Scientist: A leucine sits among the charged side chains of a helix on our target, an integrase DNA-binding domain-containing protein from Sphingomonadales. A nanobody is modelled against that helix.

The target sequence is MPLKELEVRYASRRSKDYKLGDGGGLYLLVRPTGSRLWRMKYRFDGKEKLLSFGRYPEVTLAEARLRRAEAKLALARGEDPGPRAAVL

The starting nanobody is QVQLQESGGGLVQAGGSLRLSCTTSGFISSTSVISWFRQAPGEEREFVGAISWGSGNTDYADSVKGRFTISRDNAKNTFYLQMNSLKTEDTAVYYCARRLGLGLGRYLTVWGQGTQVTVSS

Predicted complex (target, then binder):
């Protein structure tokens, strides 16, 4: 089931990390510190990889979903949506 | 400044069709993604679908697959959401959105003002 805003807003810390999934590989990671981090699990070239989209509430649920869409479309083009290896 | 404007909303009977437009100002790169979202009363904004400007590849939410089609007209900087076989559950304010790079790893999400779609039984 996709997340609702209230679930994200009131996701409280626990003794260990836990995840709240939104589908399509997108989830909210809730850290024991109380930090709530948007992550997206994806596959590229047969490997599982991970994107970090930033911290709630600076990155809203709608923003995280938009970034998931961008990542999925990059994958459809055969491109890895992850960061480049080059140092900037 | 980049702006997005939706149009084409209205009242339509269930089973009917409606086409929404989203016009964007400014430069659109081949890797730009333009997304459609909707928000029903009392709900969060829900992803509907997205299109890659250059490739034309699309992605859709399961709830609209087979009924909605996103397309673009590169010459007019315009995106379309063709909505067929409309259901009362499709009643919402529809928004288009895009992300803009501001340099230095910074991004801004631009949302349109929204257009109301009401599907009556």
């Amino acid at each position: 089931m996709p997340l609702k805003e209230l679930e994200v807003r009131y996701a409280s810390r626990r003794s260990k990390d836990y995840k709240l999934g939104d589908g399509g590989g997108l989830y909210l990671l809730v850290r024991p510190t109380g930090s709530r981090l948007w992550r997206m699990k994806y596959r590229f070239d047969g490997k599982e990889k991970l994107l970090s989209f930033g911290r709630y509430p600076e990155v809203t649920l709608a923003e995280a979903r938009l970034r998931r869409a961008e990542a999925k479309l990059a994958l459809a083009r055969g491109e890895d949506p992850g960061p480049r290896a080059a140092v900037l | 400044q980049v702006q997005l404007q939706e149009s084409g909303g209205g009242l339509v009977q269930a089973g009917g069709s409606l086409r929404l437009s989203c016009t964007t100002s400014g430069f659109i790169s081949s890797t730009s993604v333009i997304s459609w979202f909707r928000q029903a009363p009392g709900e969060e904004r829900e992803f509907v679908g997205a299109i890659s400007w250059g490739s034309g590849n699309t992605d859709y939410a399961d709830s609209v697959k087979g009924r909605f089609t996103i397309s673009r007209d590169n010459a007019k900087n315009t995106f379309y959401l063709q909505m067929n076989s409309l259901k009362t559950e499709d009643t919402a304010v529809y928004y288009c959105a895009r992300r803009l790079g501001l340099g230095l790893g910074r991004y801004l999400t631009v949302w349109g003002q929204g257009t109301q779609v009401t599907v009556s039984s």

How do they meet?

Colleague: That leucine is the target's Leu66. With Ala69 and Leu73 it forms a nonpolar strip, bordered by Glu63, Arg67, Glu70, Lys72 and Arg77. The binder covers it with framework residues Phe37 and Phe47 and parts of its CDR loops. Numbering is sequential along each chain, not by an antibody scheme. Every structure and outcome here is a computed view of the interface, not a laboratory measurement. Each design is compared with its parent, the best design so far.

Scientist: Weaker or stronger: the binder with G101F?

Colleague: Neither, as predicted; it is about the same. Gly101 in the binder's CDR3 has no lasting contact, while phenylalanine rests against Leu88 at the target's C-terminus. A chain end may be too mobile to reward that packing. The parent stays.

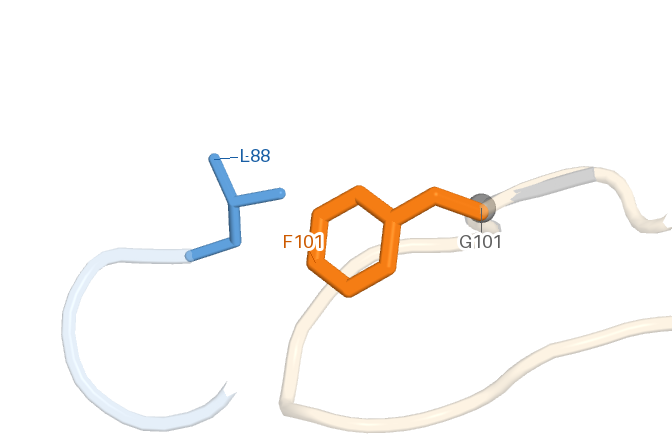
G101F beside target Leu88, with the old side chain gray, the new one orange and target residues blue. These views use one predicted model apiece and draw its polar contacts as dashes; only those that persist from model to model count as bonds in the text.

Scientist: Consider D59N. Does it raise, lower, or preserve binding?

Colleague: It lowers predicted binding. The binder's Asp59, in CDR2, lies against target Lys72 and Leu73 and forms a salt bridge with the lysine. Asparagine has a similar shape but no charge, so losing that pairing is the likely cost, though the variant has no reliable pose to confirm it. We keep Asp59.

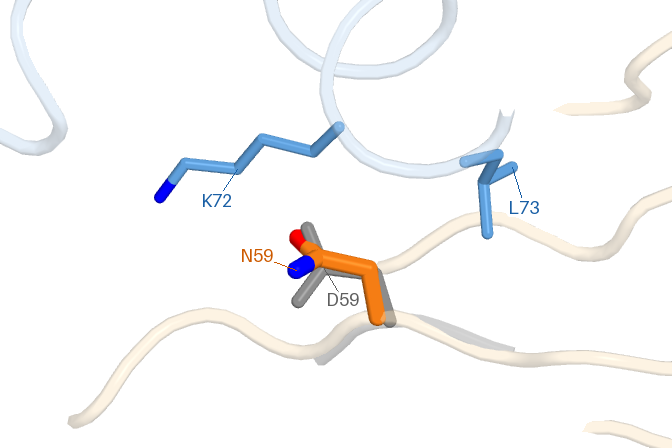
D59N with target Lys72 and Leu73.

Scientist: Is binding diminished in the A50V/R106S design?

Colleague: No, it is predicted to be enhanced. In the binder's CDR2, Ala50 only grazes target Ala69 and Leu73, whereas valine packs against both and Leu66. Position 106, in CDR3, makes no steady contact before or after. The binder also shifts: its Phe37 and Phe47 reach target Ala62, and its Glu44 pairs with target Arg9. In exchange, binder Val33, Phe37 and Glu43 let go of target Leu73, Arg65 and Lys4, respectively. Valine plausibly fits the nonpolar strip better, but this design alone cannot separate the mutations. Both enter the new parent.

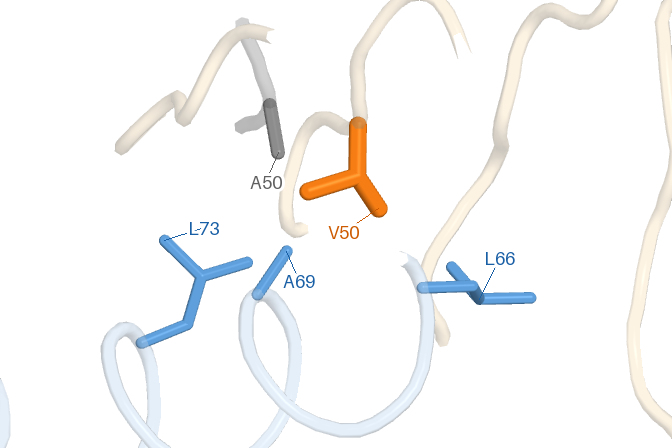
A50V with target Leu66, Ala69 and Leu73.

Scientist: Following S52W/G105E, how does the binder compare with the parent?

Colleague: It is predicted to bind far worse. The binder's Ser52, in CDR2, brushes target Leu73 and Arg77, and its Gly105, in CDR3, has no stable contact. The variant cannot be placed with confidence. Tryptophan may crowd the helix, or glutamate may disturb CDR3, and we cannot tell which matters. Neither is kept.

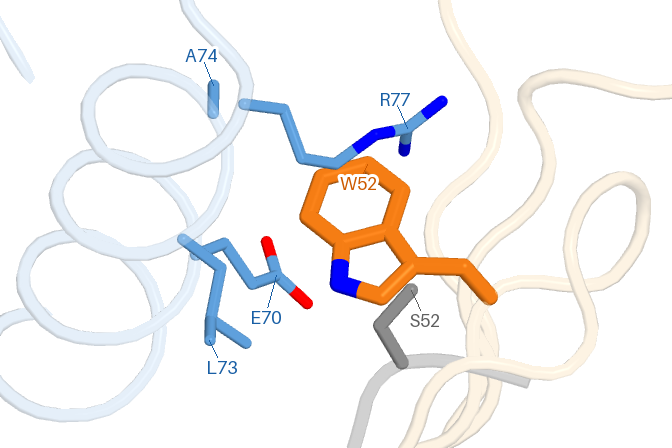
S52W with target Glu70, Leu73, Ala74 and Arg77.

Scientist: If we make T31R, do we lose affinity?

Colleague: No, we gain predicted affinity. Thr31 in the binder's CDR1 hardly reaches target Leu88. Arginine forms a salt bridge with Glu79, in the target loop beyond the helix. It also comes near the positive target Arg77, but the attraction appears to outweigh that repulsion. This becomes the parent.

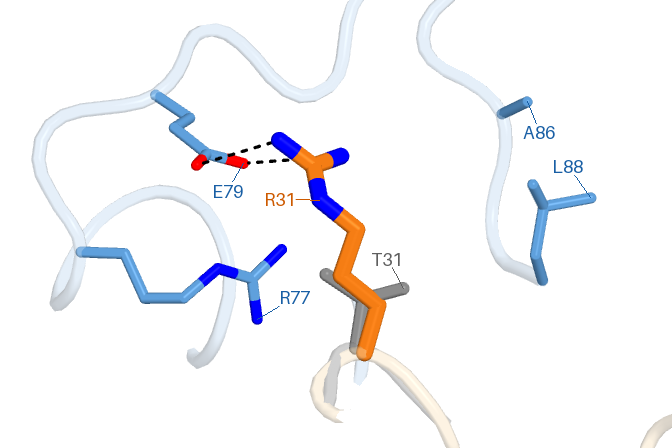
T31R with target Arg77, Glu79, Ala86 and Leu88.

Scientist: Would the R31S design outcompete the parent for the target?

Colleague: No, it would be expected to lose. Serine is short and neutral, gives up the bridge to target Glu79, and only skims target Val87 and Leu88. Like the original threonine, it probably lacks the charge and reach this position rewards. Arg31 stays.

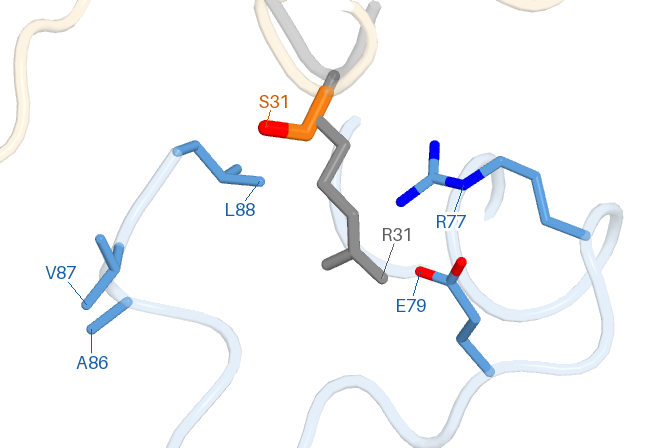
R31S with target Arg77, Glu79, Val87 and Leu88.

Scientist: Weaker or stronger with V50A?

Colleague: Weaker, in the prediction. The valine's packing against target Ala69 and Leu73 dwindles to a light touch. Binder Val33 regains target Leu73 and binder Ser52 hydrogen-bonds to target Arg77, but binder Phe47 and Asp59 lose target Leu66 and Ala69, respectively. Because the binder's Ser106 is still present, this reversal isolates position 50 and shows that the valine itself contributes, probably by filling space over the strip. We keep it.

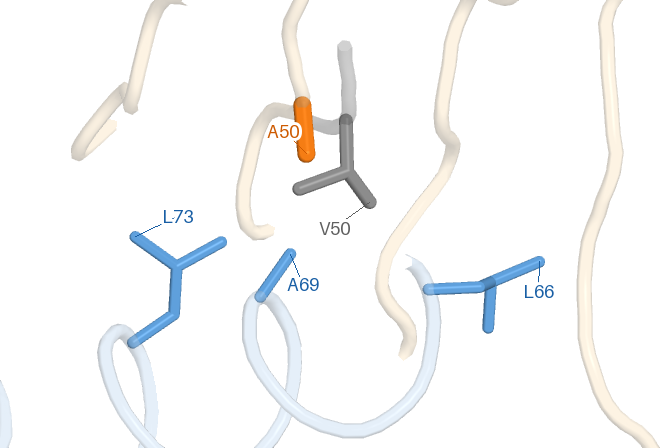
V50A with target Leu66, Ala69 and Leu73.

Scientist: Consider S35L. Does it raise, lower, or preserve binding?

Colleague: It lowers computed binding sharply. Ser35, at the end of the binder's CDR1, sits just within reach of target Leu66. Leucine might seem a natural partner, yet no dependable pose emerges. There may be too little room for it, and the parent is unchanged.

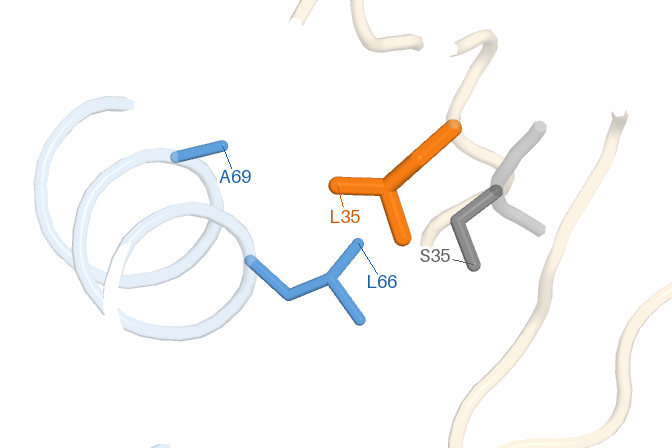
S35L with target Leu66 and Ala69.

Scientist: Is binding diminished in the V33P design?

Colleague: Yes, it is modelled as diminished. The binder's Val33, in CDR1, packs against target Glu70, which proline scarcely meets. Binder Ser35 gains packing on target Leu66, but binder Arg31 leaves target Arg77 and Glu79, losing its salt bridge, and binder Arg99 stops packing against Glu70. Proline restricts the backbone and removes an amide hydrogen, so it may reshape the loop and displace its neighbours. Val33 stays.

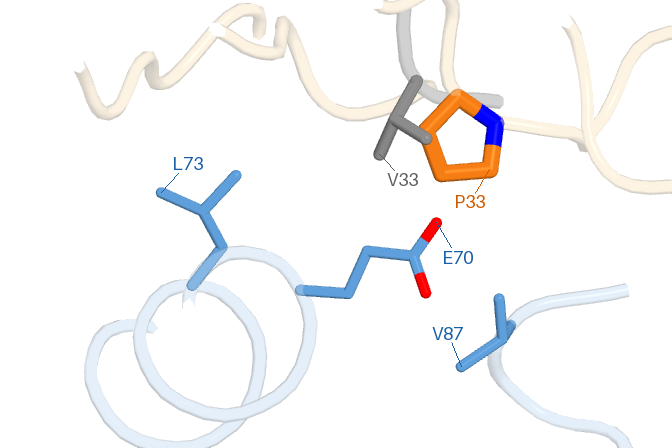
V33P with target Glu70, Leu73 and Val87.

Scientist: Following R31I/V50Y, how does the binder compare?

Colleague: It is expected to bind far worse than the parent, and its placement is uncertain. Isoleucine cannot replace the arginine's salt bridge to target Glu79, and tyrosine may be too large where valine meets target Ala69 and Leu73. Either or both could be responsible, and neither goes forward.

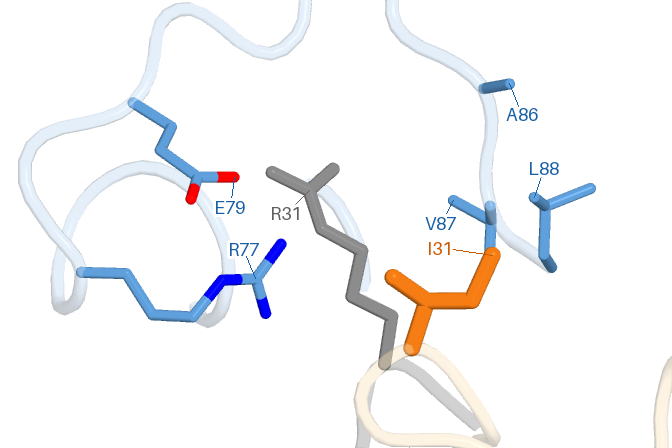
R31I laid onto the parent's pose, with target Arg77, Glu79, Val87 and Leu88.

Scientist: If we make S52N, do we lose affinity?

Colleague: Yes, predicted affinity falls steeply. The binder's Ser52 has only glancing contact with target Leu73 and Arg77, and the asparagine variant has no trustworthy pose, so the contacts do not explain so large a loss. A tight space would fit both this and the earlier tryptophan design. We retain serine.

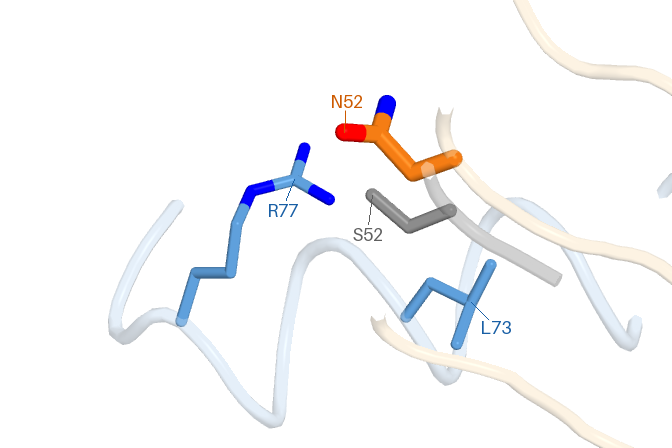
S52N with target Leu73 and Arg77.

Scientist: Would V50N/D59V outcompete the parent?

Colleague: No, it is predicted to lose by a wide margin. In the parent, Val50 covers target Ala69 and Leu73, while Asp59 lies against target Ala69 and pairs with Lys72. The variant binder sits differently: its Asn50 hydrogen-bonds to the backbone of target Gly78, and its Val59 has no steady partner. Binder Arg31 and Val33 also lose target Glu79 and Glu70, respectively. Putting a polar group over the strip and removing the charge beside the lysine could each hurt. Both mutations are dropped.

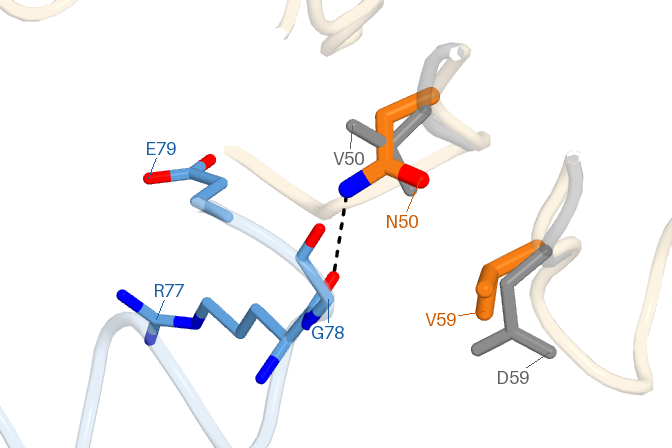
V50N/D59V with the old binder laid onto the new pose, beside target Arg77, Gly78 and Glu79.

Scientist: Weaker or stronger: the binder with R99N?

Colleague: Far weaker, by prediction. Arg99 in the binder's CDR3 forms salt bridges with target Glu63 and Glu70 and packs against Leu66 and Glu70, despite the like charge of target Arg67 nearby. Asparagine yields no convincing pose, presumably because it has neither the charge nor the length to span those glutamates. Arg99 stays.

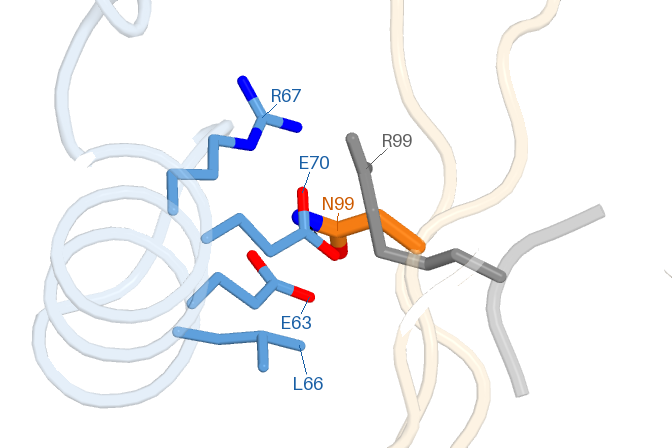
R99N with target Glu63, Leu66, Arg67 and Glu70.

Scientist: Consider R31K. Does it raise, lower, or preserve binding?

Colleague: It roughly preserves predicted binding. Lysine only just reaches target Glu79, without the arginine's salt bridge. Since serine and threonine both fare worse than arginine, a long, positive side chain near that glutamate may matter more than an exact pairing. The parent keeps Arg31.

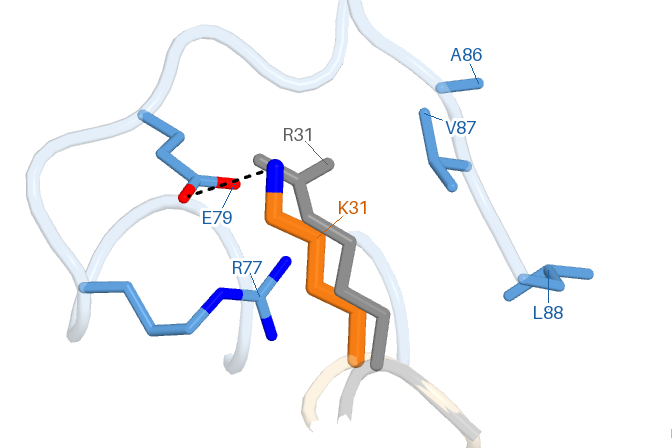
R31K with target Arg77, Glu79, Val87 and Leu88.

Scientist: Is binding diminished with R99D?

Colleague: Yes, greatly, in the prediction. The variant has no well-defined pose, but aspartate would put a short, negative side chain where the binder's arginine links target Glu63 and Glu70. Attraction probably turns to repulsion, and target Arg67 apparently offers no rescue. The parent stands.

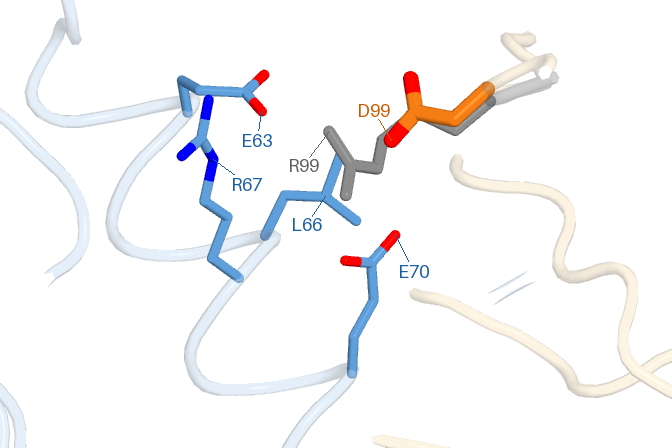
R99D laid onto the parent's pose, with target Glu63, Leu66, Arg67 and Glu70.

Scientist: Following T58L, how does the binder compare?

Colleague: It is computed to bind worse than the parent. At this CDR2 position, threonine and leucine alike merely brush target Leu73, so the contacts leave the loss unexplained. Threonine may better support the binder's own strand, and it stays.

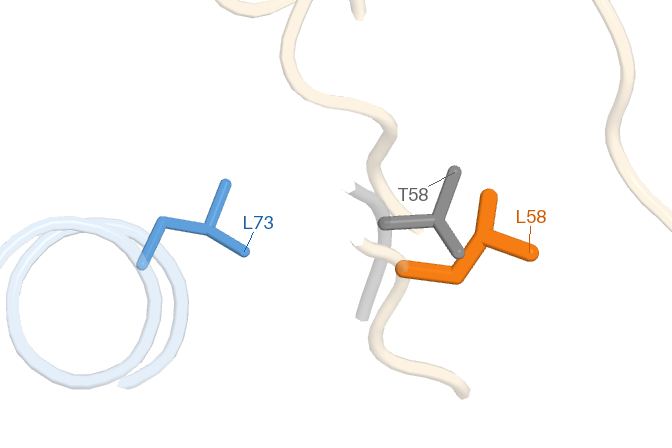
T58L with target Leu73.

Scientist: If we make V50I/R99V, do we lose affinity?

Colleague: Yes, modelled affinity falls a long way. The binder's Ile50 keeps target Ala69 and Leu73 and adds Glu70. Its Val99 still meets target Leu66 but cannot bridge Glu63 and Glu70. The pose moves: binder Tyr107 gains target Arg67, binder Phe47 loses target Arg65 and Leu66, and binder Asp59 loses target Ala69. The other mutations at 99 make the missing arginine the likelier cause, though isoleucine is never seen alone. Neither is kept.

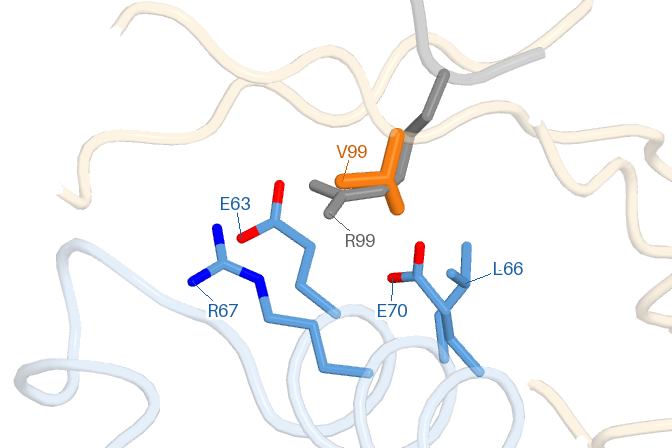
R99V with target Glu63, Leu66, Arg67 and Glu70.

Scientist: Would G103P outcompete the parent?

Colleague: Yes, the prediction suggests it would. Neither glycine nor proline at this CDR3 position holds a contact with the target, so contacts cannot account for the gain. Proline may stiffen the loop in a useful shape. The mutation is carried forward.

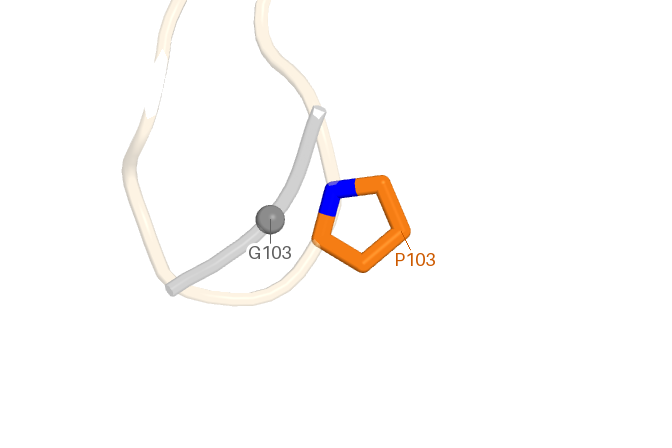
G103P, with no target residue close enough to be drawn.

Scientist: Which design comes out best overall?

Colleague: The one carrying T31R/A50V/G103P/R106S. It is predicted to bind far better than the starting nanobody, with a confidently modelled interface.

Its sequence is QVQLQESGGGLVQAGGSLRLSCTTSGFISSRSVISWFRQAPGEEREFVGVISWGSGNTDYADSVKGRFTISRDNAKNTFYLQMNSLKTEDTAVYYCARRLGLPLGSYLTVWGQGTQVTVSS

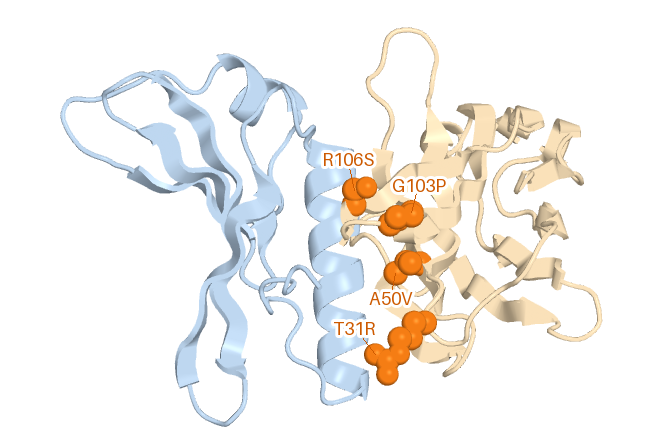
The whole final complex, with the target pale blue, the binder pale orange and the side chains that differ from the start as orange spheres.

Scientist: So what does this target want from a binder?

Colleague: The predictions favor a nonpolar centre with matched charges around it. The binder's Phe37, Phe47 and Val50 cover the target's Ala62, Leu66, Ala69 and Leu73, and valine serves better than alanine at 50. Around them, the binder does best with arginine at 99 for target Glu63 and Glu70, aspartate at 59 for target Lys72, and arginine or lysine at 31 near target Glu79.

They also favor keeping the binder's small Ser35 and Ser52, along with Val33 and Thr58. Proline helps at 103, away from the target, but hurts at 33, within the interface. Avoid removing or reversing the matched charges, and avoid assuming that a lightly touching side chain has room to grow.